Student: The target is a DUF2795 domain-containing protein from Legionella, with this sequence: MSRSQDINPIEVQKYLKGINFPASKQNIIDCAKKNGAPSEVVDTIKNIKEEQFSSPTDISKHINKH

The starting nanobody, numbered sequentially along its chain, is: EVQLQASGGGLVQAGGSLRLSCAASGRTSSIAVMAWFRQAPGKEREFVTAISVEFGFTSYTDSVKGRFTISRDNAKNTVYLEMNSLKPEDTAVYYCATALPDNIDDVEEPEEYDYWGQGTQVTVSS

The two are predicted to dock like this:
């Protein structure tokens, strides 16, 4: 039995309003929290291996699919 | 304004594959989300998948997860829908749609989308 997380990946985008690149993982986490991201979104960001992100797609490629 | 041209539909047997394209033209620089919806005869238009332009986040309705893949060509304002393991229940007219505002609250709702293509027919025979 698998647990449904029910987090729509495209909804992550709305929690990243105002983020500037280049960005650190912590910048992204702080931005998401400021925009009201639920803990599941924040945890997903924390689990990304990369610490620095040069573009928006650097974030999504690690969230959409490992 | 934005114009959308969907293409790539056709007739395939169950288990087959198709690749749909949706090319956007016009004032495309403000497009925030590109999506595919579908409508089978006698049914309401339903969400299939979407991709955000800036970030590339994707979303899929449950019935297509693992079978369909949305992608976007950054150079061309074009999205693709790779459809594999097709089933007769995938038979529908597939519509592409775009939304301008970057703050889409419900990506699965057709009302969130500002521009729509004419659609392309996908028919999956059993």
């Amino acid at each position: 039995m698998s647990r449904s997380q029910d987090i729509n990946p495209i909804e992550v985008q709305k929690y990243l309003k105002g983020i500037n690149f280049p960005a650190s993982k912590q910048n992204i986490i702080d931005c998401a929290k400021k925009n009201g991201a639920p803990s599941e979104v924040v945890d997903t960001i924390k689990n990304i291996k990369e610490e620095q992100f040069s573009s928006p797609t650097d974030i999504s490629k690690h969230i959409n699919k490992h | 304004e934005v114009q959308l041209q969907a293409s790539g539909g056709g007739l395939v047997q169950a288990g087959g594959s198709l690749r749909l394209s949706c090319a956007a033209s016009g004032r495309t620089s403000s497009i925030a989300v590109m999506a595919w919806f579908r409508q089978a005869p006698g049914k309401e238009r339903e969400f299939v998948t979407a991709i955000s332009v800036e970030f590339g986040f994707t979303s899929y309705t449950d019935s297509v997860k693992g079978r369909f893949t949305i992608s976007r060509d950054n150079a061309k304002n074009t999205v693709y829908l790779e459809m594999n393991s097709l089933k007769p229940e995938d038979t529908a007219v597939y519509y592409c749609a775009t939304a301008l505002p970057d703050n889409i609250d419900d990506v699965e709702e057709p009302e969130e989308y500002d521009y729509w293509g004419q659609g392309t027919q996908v028919t999956v025979s059993s």

Tutor: All the structures and binding outcomes here are computed predictions rather than measurements.

Student: The first variant changes the binder's A to M at position 50, F to W at 55, S to T at 59 and D to Q at 102. For predicted binding, is it an upgrade or a downgrade?

Tutor: A downgrade. In the parent sequence, binder F55 rests against target Q13, L16, I19 and P56, while binder S59 hydrogen-bonds to target N8 and touches I10. The binder's A50 and D102 make little or no contact. The variant has no reliable placement on the target, so its contacts are unknown, and no single mutation can be blamed.

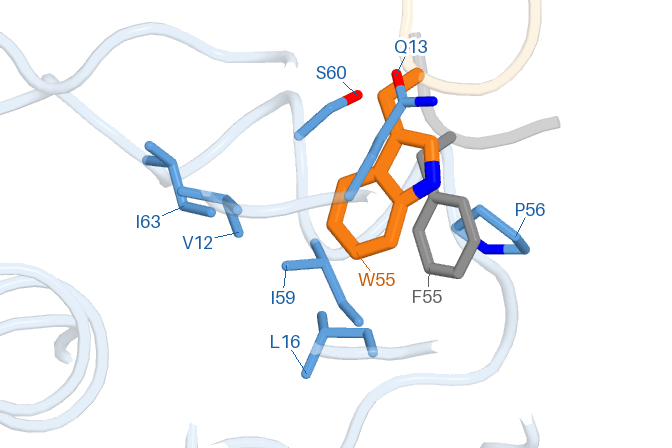
F to W at position 55, with the old side chain gray, the new one orange, and target residues including Q13, L16 and P56 blue. Throughout, dashed lines are the polar contacts of just the one model drawn; the discussion ignores those that don't recur across predictions.

Student: Back on the starting sequence, is predicted binding up, down or flat after S to G at position 52?

Tutor: Flat, so serine stays. It lies against target I10 and hydrogen-bonds to Q13, whereas glycine only grazes them. Binder E54 also loses its packing on target P56. New contacts may compensate: binder D102 forms a salt bridge with target K17, and binder V107 meets target N8 and makes a backbone hydrogen bond to E11.

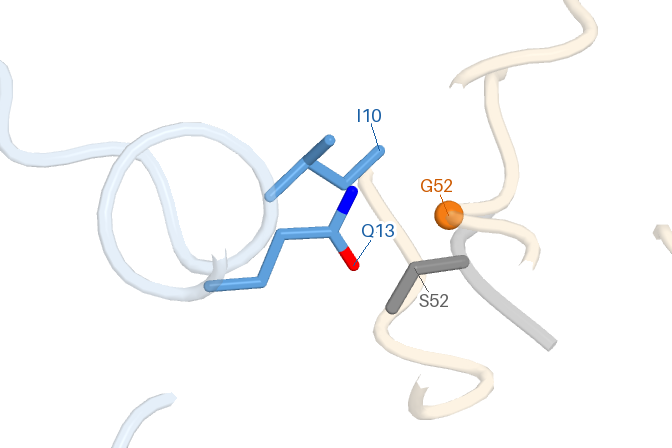
S to G at position 52, beside target I10 and Q13.

Student: Is the variant with F to R at position 55 predicted to bind more tightly than the parent sequence?

Tutor: No, less tightly, and its position on the target becomes uncertain. Phenylalanine covers a largely nonpolar patch around target L16, I19 and P56, which probably offers little to repay the cost of stripping water from a charged arginine.

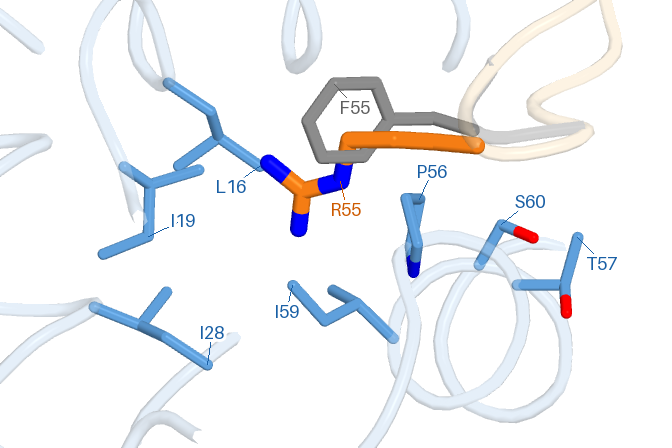
F to R at position 55, overlaid on the parent's pose near target L16, I19 and P56.

Student: Take F to Y at position 55, G to W at 56, F to Y at 57 and D to Y at 102. Upgrade or downgrade?

Tutor: A predicted downgrade, with no dependable pose. In the parent sequence, binder F57 nestles among target P9, I10, V12, Q13, L16, S60 and I63, and binder G56 makes a backbone hydrogen bond to target N64. Buried hydroxyls or a bulky replacement for glycine could spoil that fit, but these effects cannot be separated.

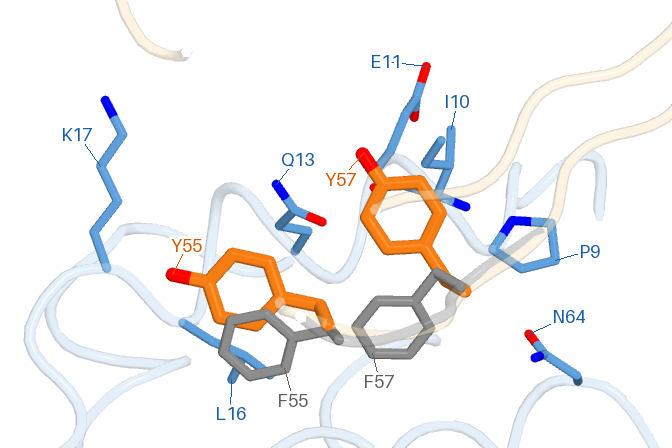
F to Y at positions 55 and 57, overlaid on the parent's pose near target P9, I10, Q13 and L16.

Student: Up, down or flat after I to V at position 51?

Tutor: Flat in the prediction, and the mutation is not kept. Either side chain only brushes target I10, so trimming a carbon plausibly matters little. Binder E54 loses its packing against target P56 without evident cost.

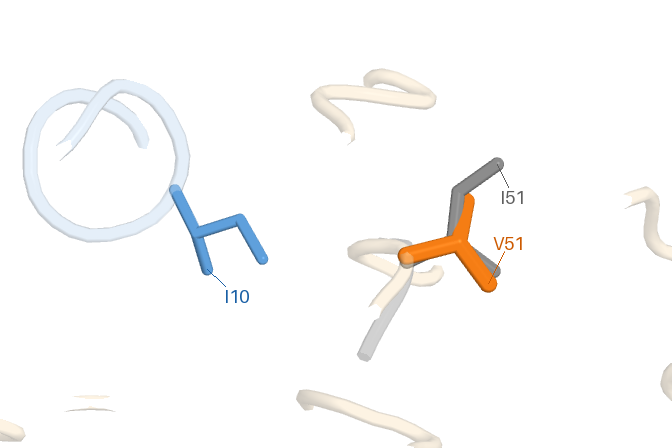
I to V at position 51, beside target I10.

Student: Does E to N at position 54 make the modelled binding tighter?

Tutor: No, about as tight, so the parent sequence stands. Glutamate leans on target P56, while the shorter asparagine just skims P56 and T57. This suggests that glutamate's charge and packing bring little net benefit.

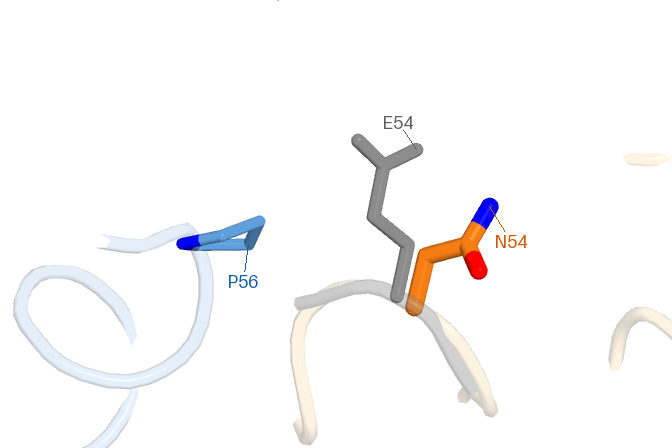
E to N at position 54, beside target P56.

Student: Is F to M at position 57 an upgrade or a downgrade?

Tutor: A downgrade in predicted binding, and the variant cannot be placed with confidence. Phenylalanine sits between the target's helical stretches, with I10 and L16 in one and S60 and I63 in the other. Methionine is also hydrophobic, so the ring's broad, rigid shape probably matters too.

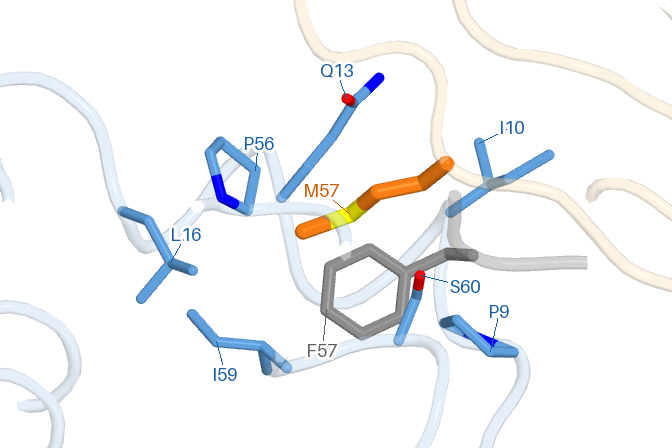
F to M at position 57, among target P9, I10, Q13, L16 and S60.

Student: Next come A to S at position 50, F to L at 55, G to S at 56 and D to N at 102. Is predicted binding up, down or flat?

Tutor: Down, with no trustworthy arrangement of the complex. Leucine may cover the patch around target L16 less well than phenylalanine, and serine may disturb the binder backbone that bonds to target N64. Neither idea is tested alone in this variant.

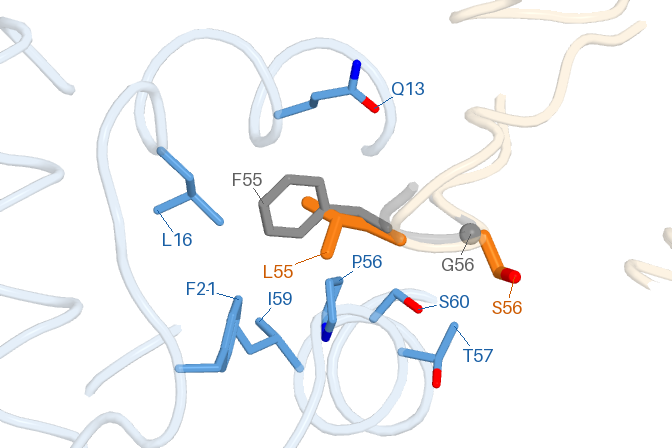
F to L at position 55 and G to S at 56, overlaid on the parent's pose near target Q13, L16, P56 and S60.

Student: With E to Y at position 54, is the nanobody expected to bind more tightly?

Tutor: Yes, far more tightly, and this becomes the parent sequence. Tyrosine packs against target P56 as glutamate does, but an aromatic face generally suits a proline ring better, which may explain the gain. Elsewhere, binder T58 adds a backbone-to-backbone hydrogen bond with target I10, while binder V33 loses its contact with that residue.

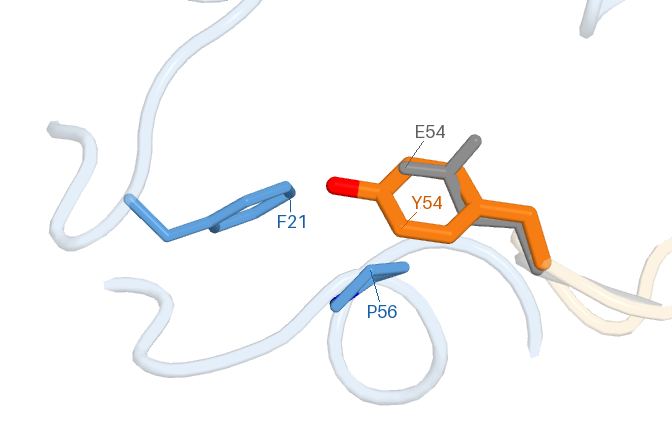
E to Y at position 54, beside target F21 and P56.

Student: On that new parent sequence, is S to D at position 30 an upgrade or a downgrade?

Tutor: A large predicted downgrade, so it is dropped. Neither residue at this CDR1 position holds a steady contact with the target. Binder T58 loses its backbone bond with target I10, and binder F57 gains contact with target I59, but these remote shifts do not clearly explain so large a fall.

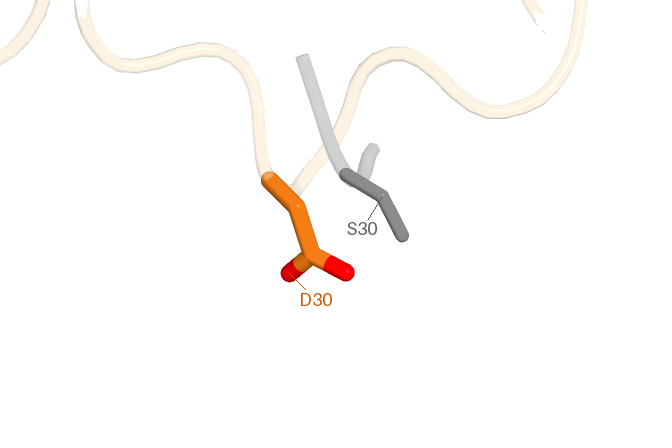
S to D at position 30, with no target residue close enough to draw.

Student: Consider F to Q at position 55, G to T at 56, T to F at 58 and D to V at 105. Up, down or flat?

Tutor: Far down in the prediction, with no credible pose. In the parent sequence, binder F55 covers the nonpolar patch, now including target F21, and binder G56 and T58 hydrogen-bond to target N64. Binder D105 has no lasting contact. Disrupting that CDR2 stretch is the likely cause, though each mutation's share is unknown.

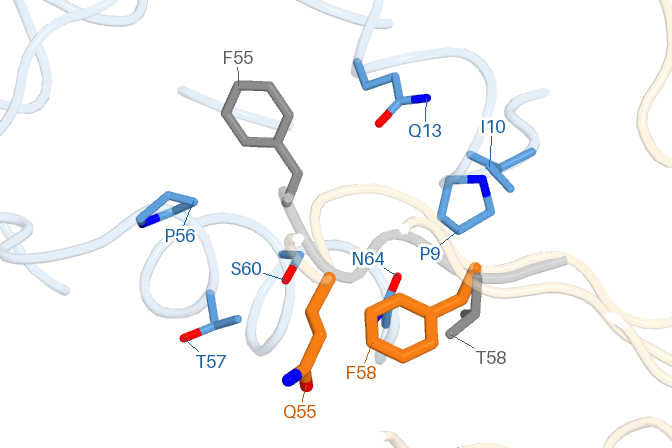
F to Q at position 55 and T to F at 58, overlaid on the parent's pose near target I10, Q13, P56 and N64.

Student: What about S to D at position 30, I to Q at 31, E to S at 108 and P to A at 110? Is that variant predicted to bind more tightly?

Tutor: Yes, more tightly, and all four mutations join Y54 in the parent sequence. None of these CDR1 and CDR3 positions steadily touches the target before or after, so contacts do not explain the gain. Binder D30 is harmful alone yet acceptable in this company, which suggests its effect depends on the surrounding sequence.

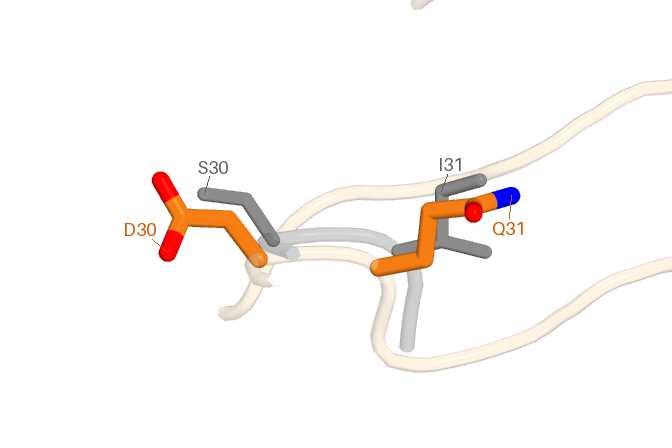
S to D at position 30 and I to Q at 31, with no target residue close enough to draw.

Student: Is E to G at position 112 an upgrade or a downgrade?

Tutor: Neither; the prediction is a sideways move, and glutamate stays. This CDR3 position makes no consistent target contact with either residue.

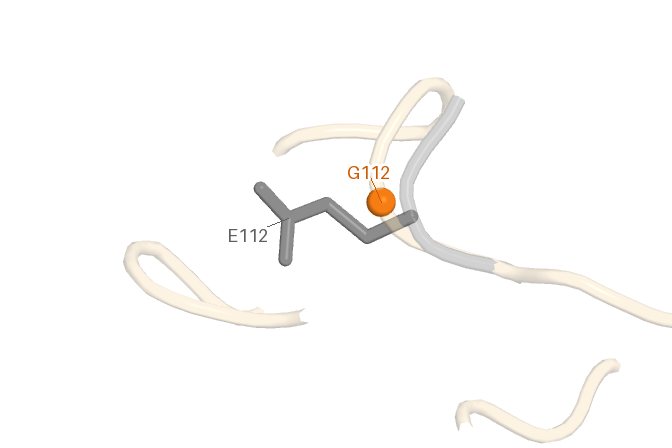
E to G at position 112, with no target residue close enough to draw.

Student: Up, down or flat for computed binding after F to L at position 55 alone?

Tutor: Far down, and the new contacts cannot be trusted. Phenylalanine spans target Q13, L16, I19, F21 and P56, with a backbone hydrogen bond to S60. Leucine is nonpolar but smaller and branched, so it probably cannot fill the same space. Since arginine also fares worse, the ring itself seems important.

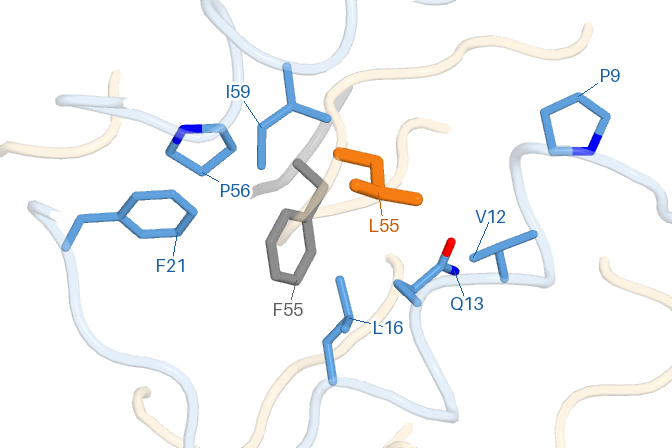
F to L at position 55, among target Q13, L16, F21 and P56.

Student: Does combining S to D at position 52, Y to W at 54, F to S at 57 and S to T at 59 tighten predicted binding?

Tutor: No, it loosens it greatly, leaving no reliable pose. Serine at 57 removes the ring lodged between the target's helices, and aspartate at 52 would put a charge beside target I10. Either could hurt, so this says little about tryptophan at 54 or threonine at 59 individually.

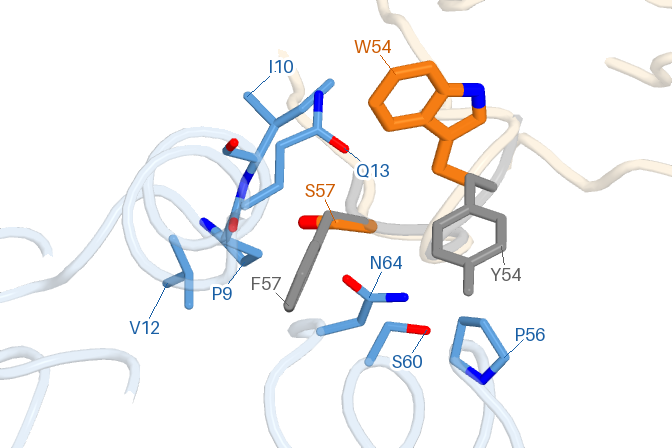
F to S at position 57 and Y to W at 54, overlaid on the parent's pose near target I10, V12, Q13 and P56.

Student: Upgrade or downgrade for T to L at position 58?

Tutor: A large predicted downgrade, with the binder's placement in doubt. Threonine shares a backbone bond with target I10, rests on target N64, and hydrogen-bonds to N64 through both backbone and side chain. Leucine lacks the hydroxyl and is bulkier, which probably upsets this network.

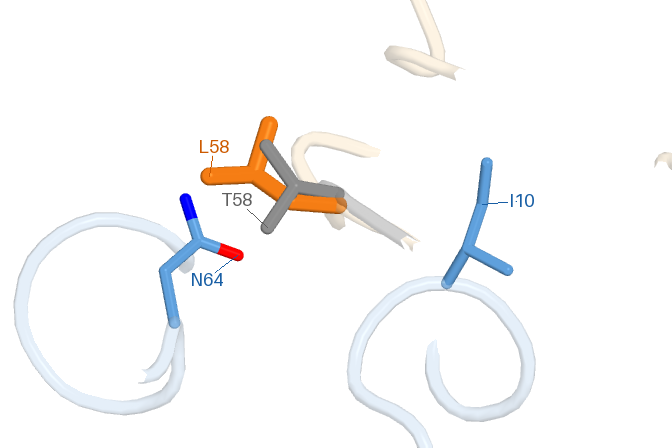
T to L at position 58, overlaid on the parent's pose near target I10 and N64.

Student: Is the variant with S to I at position 52 expected to bind more tightly than the parent sequence?

Tutor: No, far less tightly, and no convincing complex emerges. Serine fits against target I10 and hydrogen-bonds to Q13. Glycine gives up that bond at no clear cost in the starting sequence, so crowding by isoleucine is the likelier explanation.

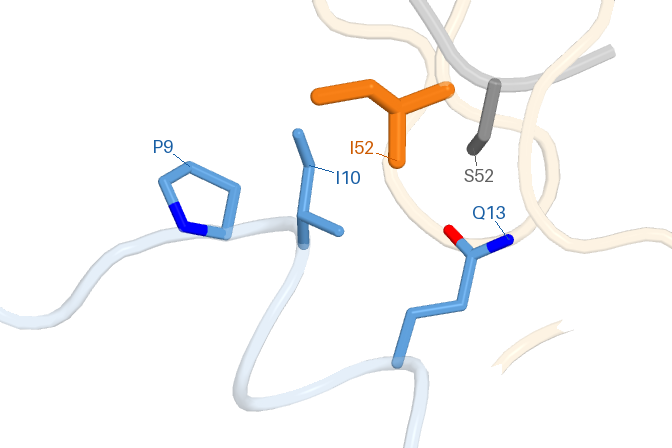
S to I at position 52, beside target P9, I10 and Q13.

Student: Which design comes out best overall?

Tutor: The one carrying E to Y at position 54, S to D at 30, I to Q at 31, E to S at 108 and P to A at 110. It is predicted to bind far better than the start, with a confidently modelled interface. Its sequence is: EVQLQASGGGLVQAGGSLRLSCAASGRTSDQAVMAWFRQAPGKEREFVTAISVYFGFTSYTDSVKGRFTISRDNAKNTVYLEMNSLKPEDTAVYYCATALPDNIDDVSEAEEYDYWGQGTQVTVSS

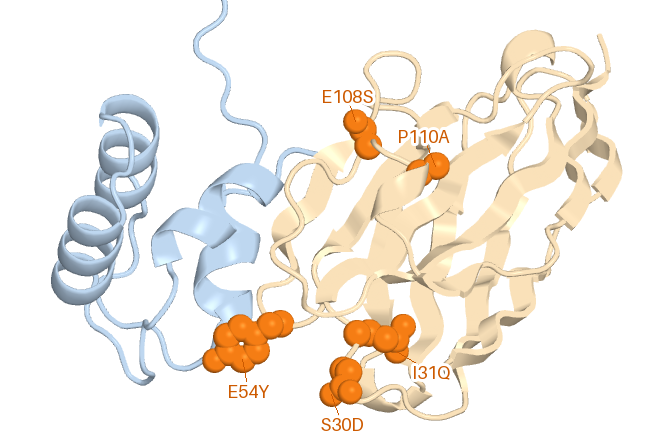
The whole final complex, with the target pale blue, the binder pale orange and the side chains that differ from the start as orange spheres.

Student: So what does this target want from a binder?

Tutor: The predictions favor an interface carried by CDR2, with phenylalanines at 55 and 57 on the nonpolar surface around target L16, and tyrosine at 54 against target P56. Around these rings they favor small residues that make hydrogen bonds: binder S52 to target Q13, and binder G56 and T58 to target N64. Binder S59 bonds to target N8 and, like binder V107, touches target I10, though positions 56, 59 and 107 are never changed alone.

They argue against trading the phenylalanines for nonaromatic side chains, even hydrophobic ones, and against adding bulk at 52 or replacing threonine at 58 with a larger nonpolar residue. Mutations away from the interface can also shift predicted binding, and are best judged in the combination in which they will be used.